Shaping a nanobody against a RelE/ParE family toxin

A binder that covers a mixed protein surface must bury nonpolar side chains without stranding the charges and backbone groups among them. The target here, a type II toxin-antitoxin system RelE/ParE family toxin from unclassified Euryarchaeota, poses this problem across a site built from strands, helices and loops. All structures and changes in binding described here are predictions of a computational model, not measurements.

The target sequence is: MGLRARDIVLSTAAAESLVRLEGSPDPASRSIARRVRSFRSILLADCLHGEVVKKDRIPKALKDRYGLENLFVEDLPSFWRLLYAIVRDRGERYIAVVEIADHKAYDRWFRGRGH

The starting nanobody (VHH) is: QLQLVESGGGLVQAGGSMRLSCAASGTISFALMGWHRQAPGKQRELVAKIDGGSTYYDDSVKGRFTISRDNTKNTVYLQMNSLKVEDTAVYYCAALVFDGGLTNYWGQGTQVTVSS

A model of the two together, with the target as the first chain:
């Protein structure tokens, strides 16, 4: 058993991306959204499931925008990525979905670095 | 800023039913949404919450209250059945989101008064 989380919350950007993916006529976009939804049970049971981004490798732009102390990445179809962090509020652990990024957005955040 | 507006409160006789609504100014499809209540002289308490996959209810309302969500209308509902005098409270809608940190958004509240 992994490290459990109380719940999942989304940033405004991530929520808007998911709405666009779910509402798209493109089957690839809907497949990405289904994969995002499938991570709910996985991440609540083990918030360490994603690939960890080493602290000194977390993009400055993401740290500045979201105040991150950690960052994890899950692979999605079509080279999309789910970026999430573990955050605490009032003694409870939450998964914060920071961004749901296509490969261009992901490369811009990381400037071509692999994760 | 996400804005939440509750409606549907009022006076109801014990044993009656009432439906509260919470309209949000933006998308709430994956937000952690909840209903809280505060009776006079008491602390605000969680009544029900809903996310994309599950619901939670306080023991005092299980079987009587149902939380639901309509994502096309950005609205959350609380259906309250078999109301009791102890359900009298101001009911608040809340959303927990992540925008540079965890942020709670609260509505103004709607009064529910259950008379015997």

Numbering runs sequentially along each chain, without an antibody scheme. Every mutation is made in the binder, within its loops CDR1, CDR2 and CDR3. Each design derives from, and is compared with, the best one so far, called the working design.

1. Serine in place of Gly100 in CDR3 is predicted to be tolerated, without benefit. The glycine only grazes target Arg65 and Tyr66, and serine grazes just Arg65, so the added hydroxyl appears to find no useful partner. The starting nanobody remains the working design.

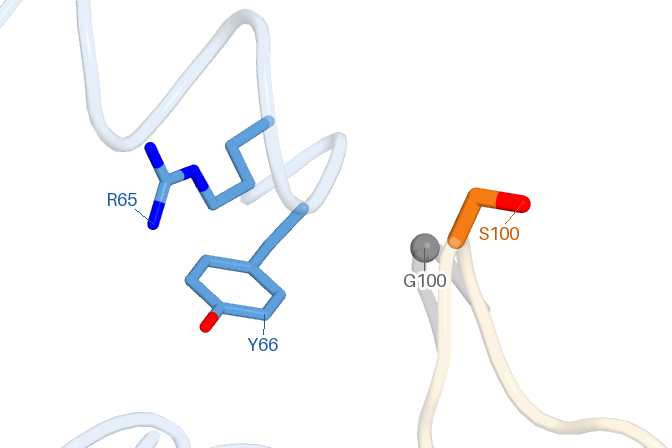
Serine in place of Gly100 near target Arg65 and Tyr66, with the old residue gray, the new one orange and the target's residues blue. Dashes in these pictures mark polar contacts in a single prediction; the text follows the consensus of the predictions, so the two can differ.

2. With tyrosine in place of Phe30 in CDR1, predicted affinity increases. Phenylalanine lies against target Leu10, Leu18, Glu22 and Arg37. Tyrosine leaves Arg37, adds contact with Ala15 and Val19, and hydrogen-bonds to Glu22. It probably suits this helical patch because its ring covers nonpolar surface while its hydroxyl meets a carboxylate. This becomes the working design.

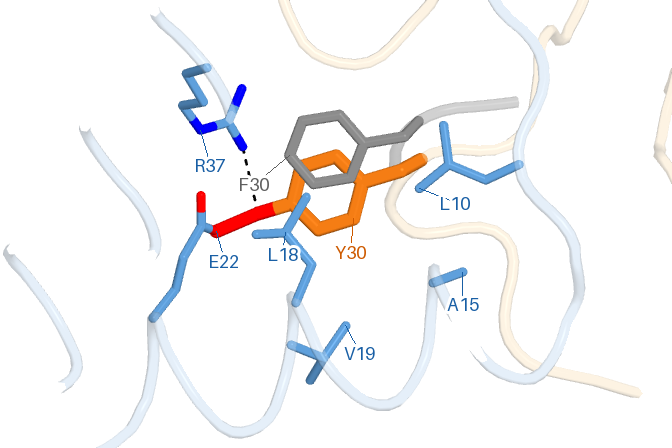
Tyrosine in place of Phe30, with target Leu10, Ala15, Leu18, Val19, Glu22 and Arg37.

3. Histidine in place of Phe98, valine in place of Gly101 and phenylalanine in place of Leu102, all in CDR3, are together predicted to be severely damaging. Beforehand, Phe98 nestles among target Ser11, Tyr66, Leu68, Val87 and Ala96, its backbone hydrogen-bonded to that of Leu10. Binder Gly101 brushes target Tyr66, and Leu102 covers target Val9, Val87, Asp89 and Tyr94. The variant cannot be placed reliably, so added polarity and crowding are only possible causes. It is discarded.

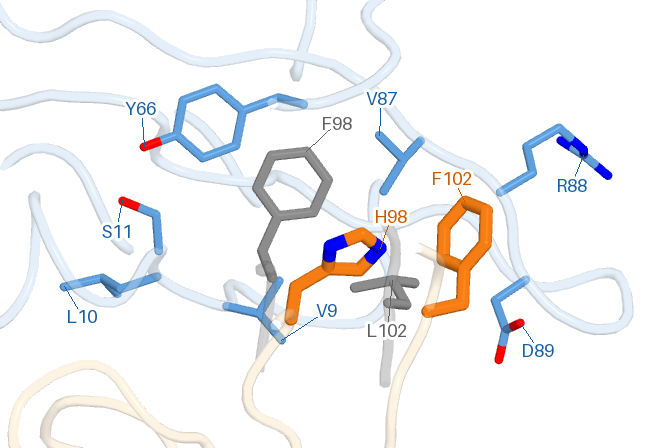
Histidine in place of Phe98 and phenylalanine in place of Leu102, overlaid on the earlier pose near target Val9, Tyr66, Val87 and Asp89.

4. Asparagine in place of Leu32 in CDR1 and phenylalanine in place of Leu96 in CDR3 improve the modelled interface. Leu32 rests against target Asp7 and Val9, whereas asparagine hydrogen-bonds to Asp7 and the backbone of Ile8, plausibly a better match for these polar groups. Phe96 meets the same target residues as the leucine, Val9 and Tyr94, with a broader face. Either mutation could supply the gain, and both are carried forward.

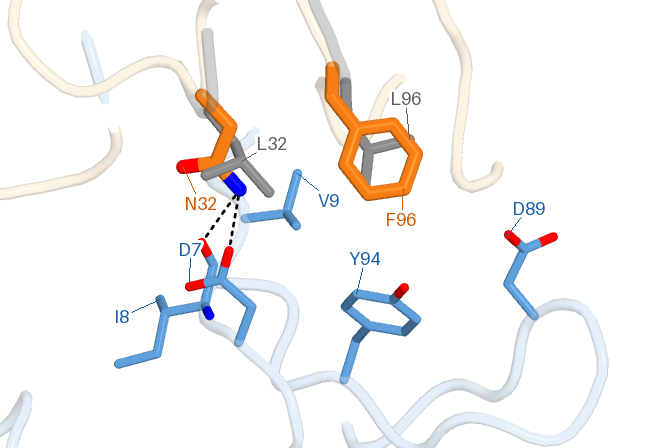
Asparagine in place of Leu32 and phenylalanine in place of Leu96, with target Asp7, Ile8, Val9 and Tyr94.

5. A design with leucine in place of Tyr30, tyrosine in place of Phe96 and tyrosine in place of Phe98 is expected to be a weaker binder. The nanobody shifts, Leu30 finds no lasting contact, and Tyr96 leaves target Val9 and Tyr94 to skim Leu10. Tyr98 gains a hydrogen bond to the backbone of target Tyr66, apparently too little to offset the lost packing. The working design stands.

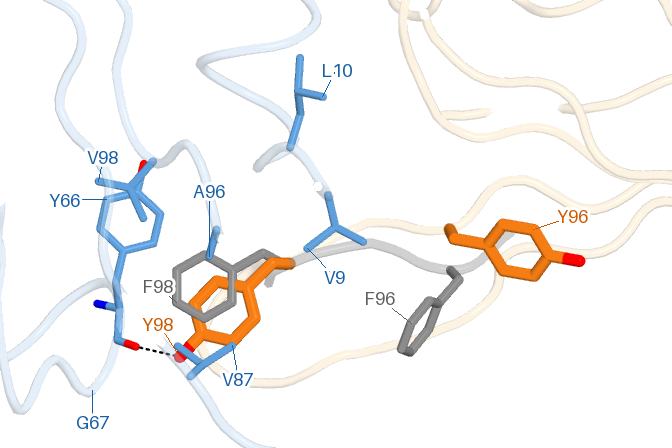
Tyrosines in place of Phe96 and Phe98, with target Val9, Leu10, Tyr66 and Val87.

6. Asparagine in place of Ala31 in CDR1 leaves predicted affinity essentially unchanged. Alanine has no stable partner, while asparagine touches target Leu10 and hydrogen-bonds to its backbone. However, binder Asn32 loses its bond to target Ile8, and Phe98 its contact with target Val87, so gains and losses may cancel. The mutation is not adopted.

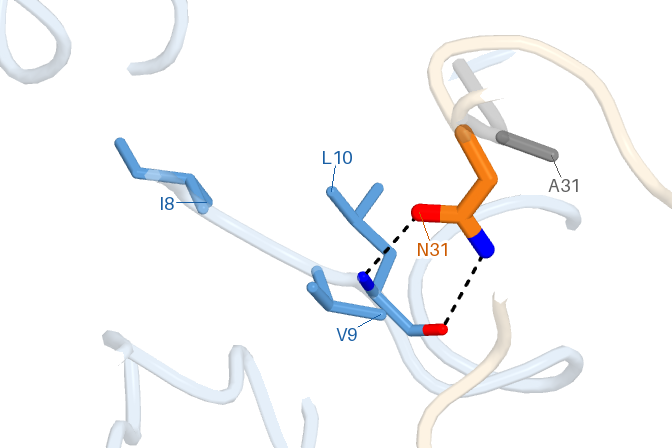
Asparagine in place of Ala31, beside target Ile8, Val9 and Leu10.

7. Alanine in place of Ser29, asparagine in place of Ala31 and aspartate in place of Gly52 are jointly predicted to be advantageous. In CDR1, Ala29 stays peripheral and Asn31 again bonds to the backbone of target Leu10. In CDR2, where glycine only brushes target Arg40, Asp52 forms a salt bridge with target Arg37. Binder Tyr30 also packs more widely. Since Asn31 alone is neutral, the charge pair is an attractive explanation, though it is not tested separately. All three mutations enter the working design.

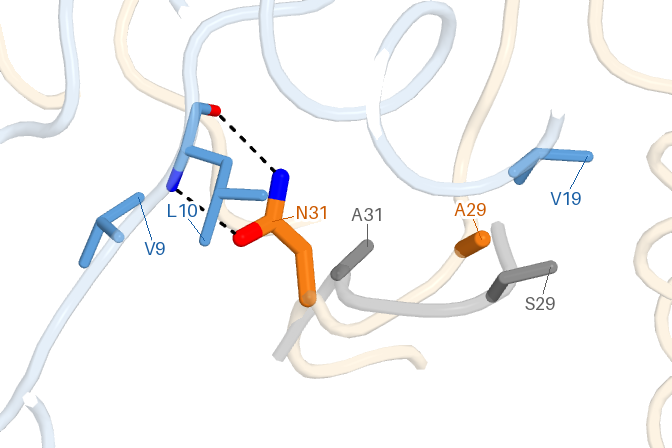
Asparagine in place of Ala31 and alanine in place of Ser29, with target Val9, Leu10 and Val19.

8. With phenylalanine in place of Tyr30, the modelled interface deteriorates. Removing the hydroxyl eliminates the hydrogen bond to target Glu22, and contact with Ala15 and Val19 goes too. This mirrors design 2 and supports the preference for tyrosine in a changed setting. Tyr30 stays.

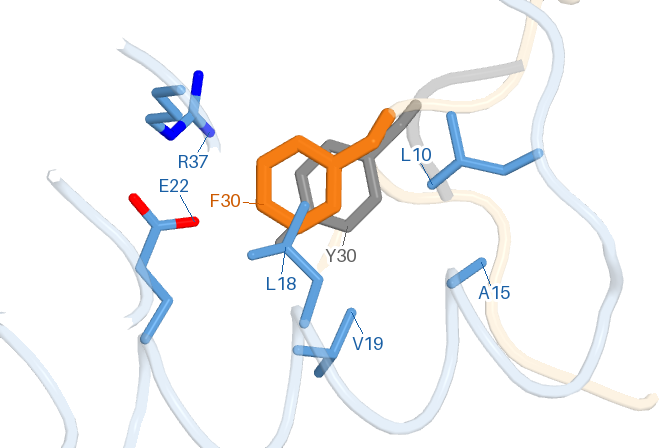
Phenylalanine in place of Tyr30, with target Ala15, Leu18, Val19, Glu22 and Arg37.

9. Serine in place of Thr27 in CDR1, combined with aspartate in place of Phe98, decreases predicted affinity sharply. Thr27 ordinarily lies against target Ala15 and Glu16, but the variant yields no dependable complex to compare. Forcing a carboxylate into the largely nonpolar pocket around binder Phe98 is the likelier cause, because burial strips a charge of its water. Neither mutation is kept.

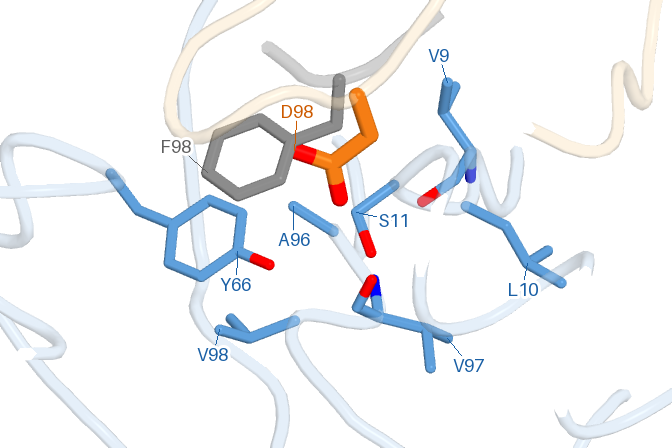
Aspartate in place of Phe98, overlaid on the earlier pose near target Val9, Tyr66, Ala96 and Val98.

10. Serine in place of Ala29 together with phenylalanine in place of Tyr30 is predicted to be damaging. Neither new residue holds a lasting contact, and binder Asn31 loses its bond to the backbone of target Leu10. Phe30 remains packed in design 8, so the serine may further unsettle the loop. The working design is unchanged.

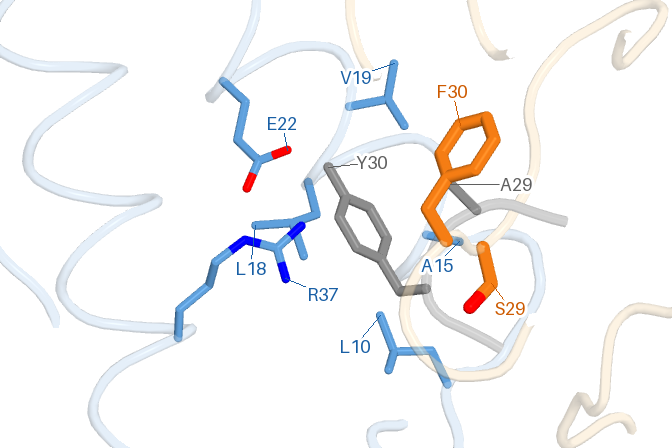
Phenylalanine in place of Tyr30 and serine in place of Ala29, with target Ala15, Leu18, Val19 and Glu22.

11. Pairing phenylalanine in place of Tyr30 with alanine in place of Asn31 is expected to give a weaker binder. The ring still lies on the helical patch, but the hydrogen bonds from these positions to target Glu22 and Leu10 disappear. Binder Asn32 recovers its bond to target Ile8, suggesting that the adjacent asparagines interfere with each other. Losing the tyrosine could explain the result by itself, and the pair is set aside.

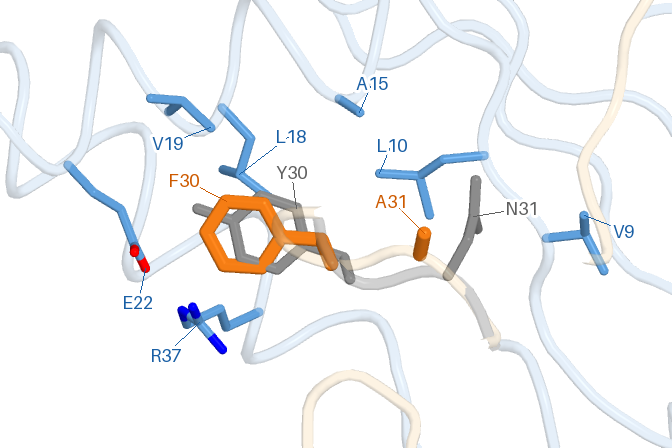
Phenylalanine in place of Tyr30 and alanine in place of Asn31, with target Leu10, Leu18, Val19, Glu22 and Arg37.

12. With phenylalanine in place of Tyr30, leucine in place of Phe96 and leucine in place of Phe98, predicted affinity decreases. The bond to target Glu22 is lost again, while Leu96 retains target Val9 and Tyr94. Leu98 keeps the backbone pairing with target Leu10 but no longer reaches Val9 or Leu68. A smaller nonpolar residue thus seems able to occupy the pocket in part, although its own cost cannot be separated out. None of these mutations is retained.

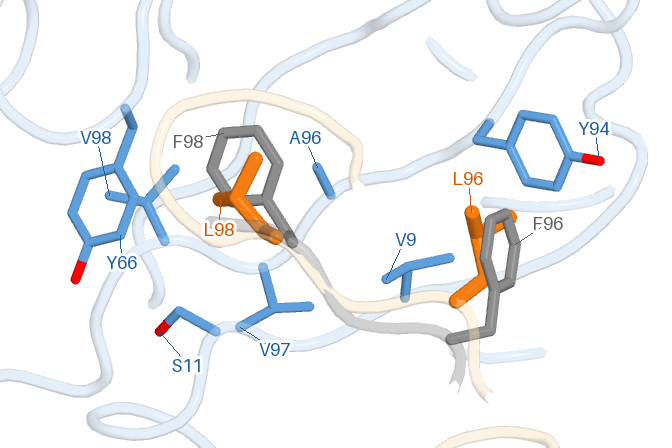
Leucines in place of Phe96 and Phe98, with target Val9, Tyr66, Tyr94, Ala96 and Val98.

13. Asparagine in place of Phe98 is predicted to be severely damaging. The phenyl ring contacts target Val9, Ser11, Tyr66, Leu68, Ala96 and Val98, whereas the variant has no credible bound arrangement. This lone mutation identifies position 98 as a likely anchor. Asparagine is close to leucine in size, so comparison with design 12 points to polarity as a large part of the problem. Phe98 remains.

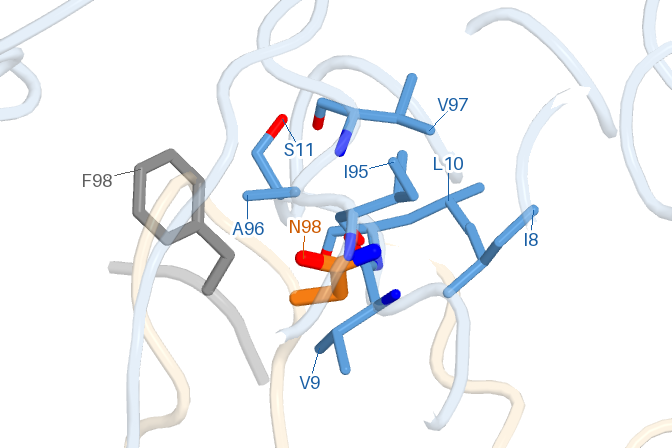
Asparagine in place of Phe98, overlaid on the earlier pose near target Val9, Leu10, Ser11 and Ala96.

14. Given phenylalanine in place of Tyr30 and tyrosine in place of Phe98, the modelled interface deteriorates. Tyr98 hydrogen-bonds to the backbone of target Tyr66 but leaves Leu68, the nanobody moves, and Phe30 disengages. Design 5 also carries Tyr98 and shifts, hinting that accommodating this hydroxyl displaces the binder, although both designs lack Tyr30 as well. The working design holds.

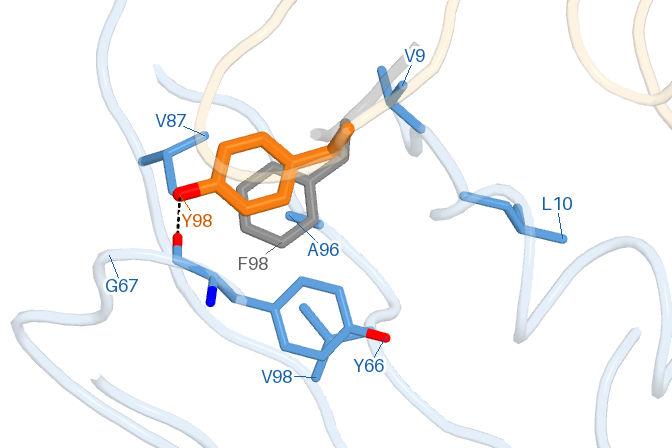
Tyrosine in place of Phe98, with target Leu10, Tyr66, Val87, Ala96 and Val98.

15. A design with leucine in place of Asn31 and, in CDR2, serine in place of Asp51 is expected to be a stronger binder. Leu31 trades the bond to target Leu10 for packing against Ala15. Binder Asn32 regains its bond to target Ile8, and binder Val97 meets target Thr12. Asp51 has no stable partner, and Ser51 just skims target Asp7 and Arg40, so removing the charge may ease repulsion from Asp7. Yet Tyr30 loses some packing and its bond to target Glu22, so the contacts explain the gain only partly. Both mutations are adopted.

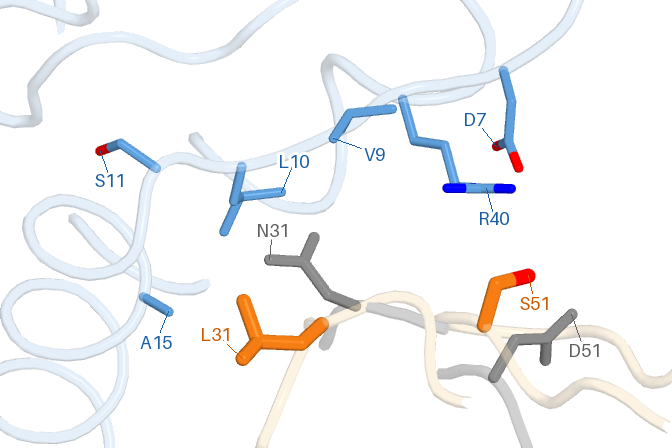
Leucine in place of Asn31 and serine in place of Asp51, with target Asp7, Leu10, Ala15 and Arg40.

16. Asparagine in place of Tyr30 with leucine in place of Asn32 is predicted to be damaging. Asn30 hydrogen-bonds to target Glu22 and Arg37 and still touches Leu18, but gives up Val19. Leu32 leans on target Asp7 without the former bonds to Asp7 and Ile8. The exchange probably mismatches both sites, uncovering nonpolar surface at one and leaving polar groups unpartnered at the other. It is not carried forward.

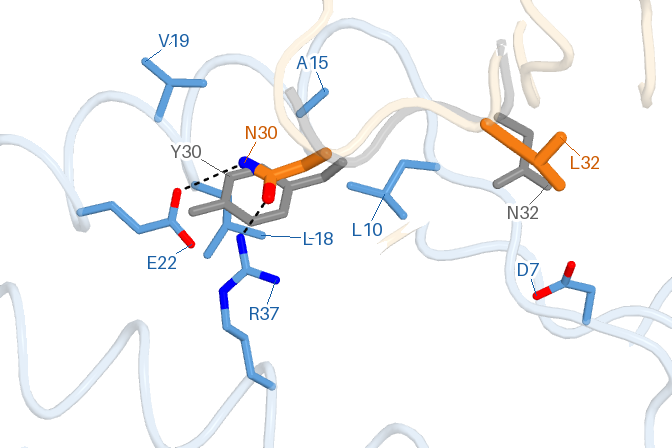
Asparagine in place of Tyr30 and leucine in place of Asn32, with target Asp7, Leu18, Val19, Glu22 and Arg37.

Design 15 is the best overall, with a confidently modelled interface and far higher predicted affinity than the starting nanobody. It differs from the start by Ala29, Tyr30, Leu31, Asn32, Ser51, Asp52 and Phe96.

Its sequence is: QLQLVESGGGLVQAGGSMRLSCAASGTIAYLNMGWHRQAPGKQRELVAKISDGSTYYDDSVKGRFTISRDNTKNTVYLQMNSLKVEDTAVYYCAAFVFDGGLTNYWGQGTQVTVSS

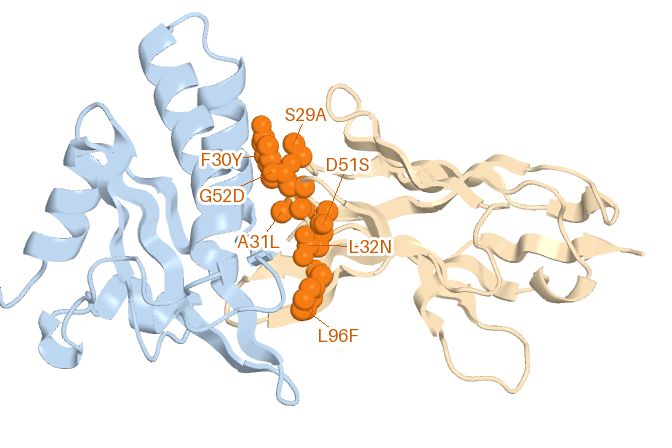
The whole final complex, with the target pale blue, the binder pale orange and the side chains that differ from the start as orange spheres.

Against this target, the predictions favor a hydrophobic core in CDR3. Phenylalanine at binder position 98 fills the pocket of target Tyr66, Leu68, Val87, Ala96 and Val98 while its backbone pairs with Leu10. Beside it, nonpolar residues at 96 and 102, here phenylalanine and leucine, cover target Val9 and Tyr94.

In CDR1, they favor tyrosine at 30 against target Leu18 and Val19. It outperforms phenylalanine in direct comparisons, although its bond to target Glu22 is absent from the best design. Support for the other choices comes only from combined mutations: leucine at 31 against target Ala15, an amide at 32 for target Asp7 and the Ile8 backbone, a small neutral residue at 51, and aspartate at 52 near target Arg37 and Arg40. In the final model, that aspartate engages Arg40 through its backbone and no longer forms the salt bridge.

Above all, the predictions argue against small polar or charged side chains at binder position 98. They also disfavor giving up Tyr30, and designs that gain a hydrogen bond while surrendering nonpolar packing on the target's helical patch.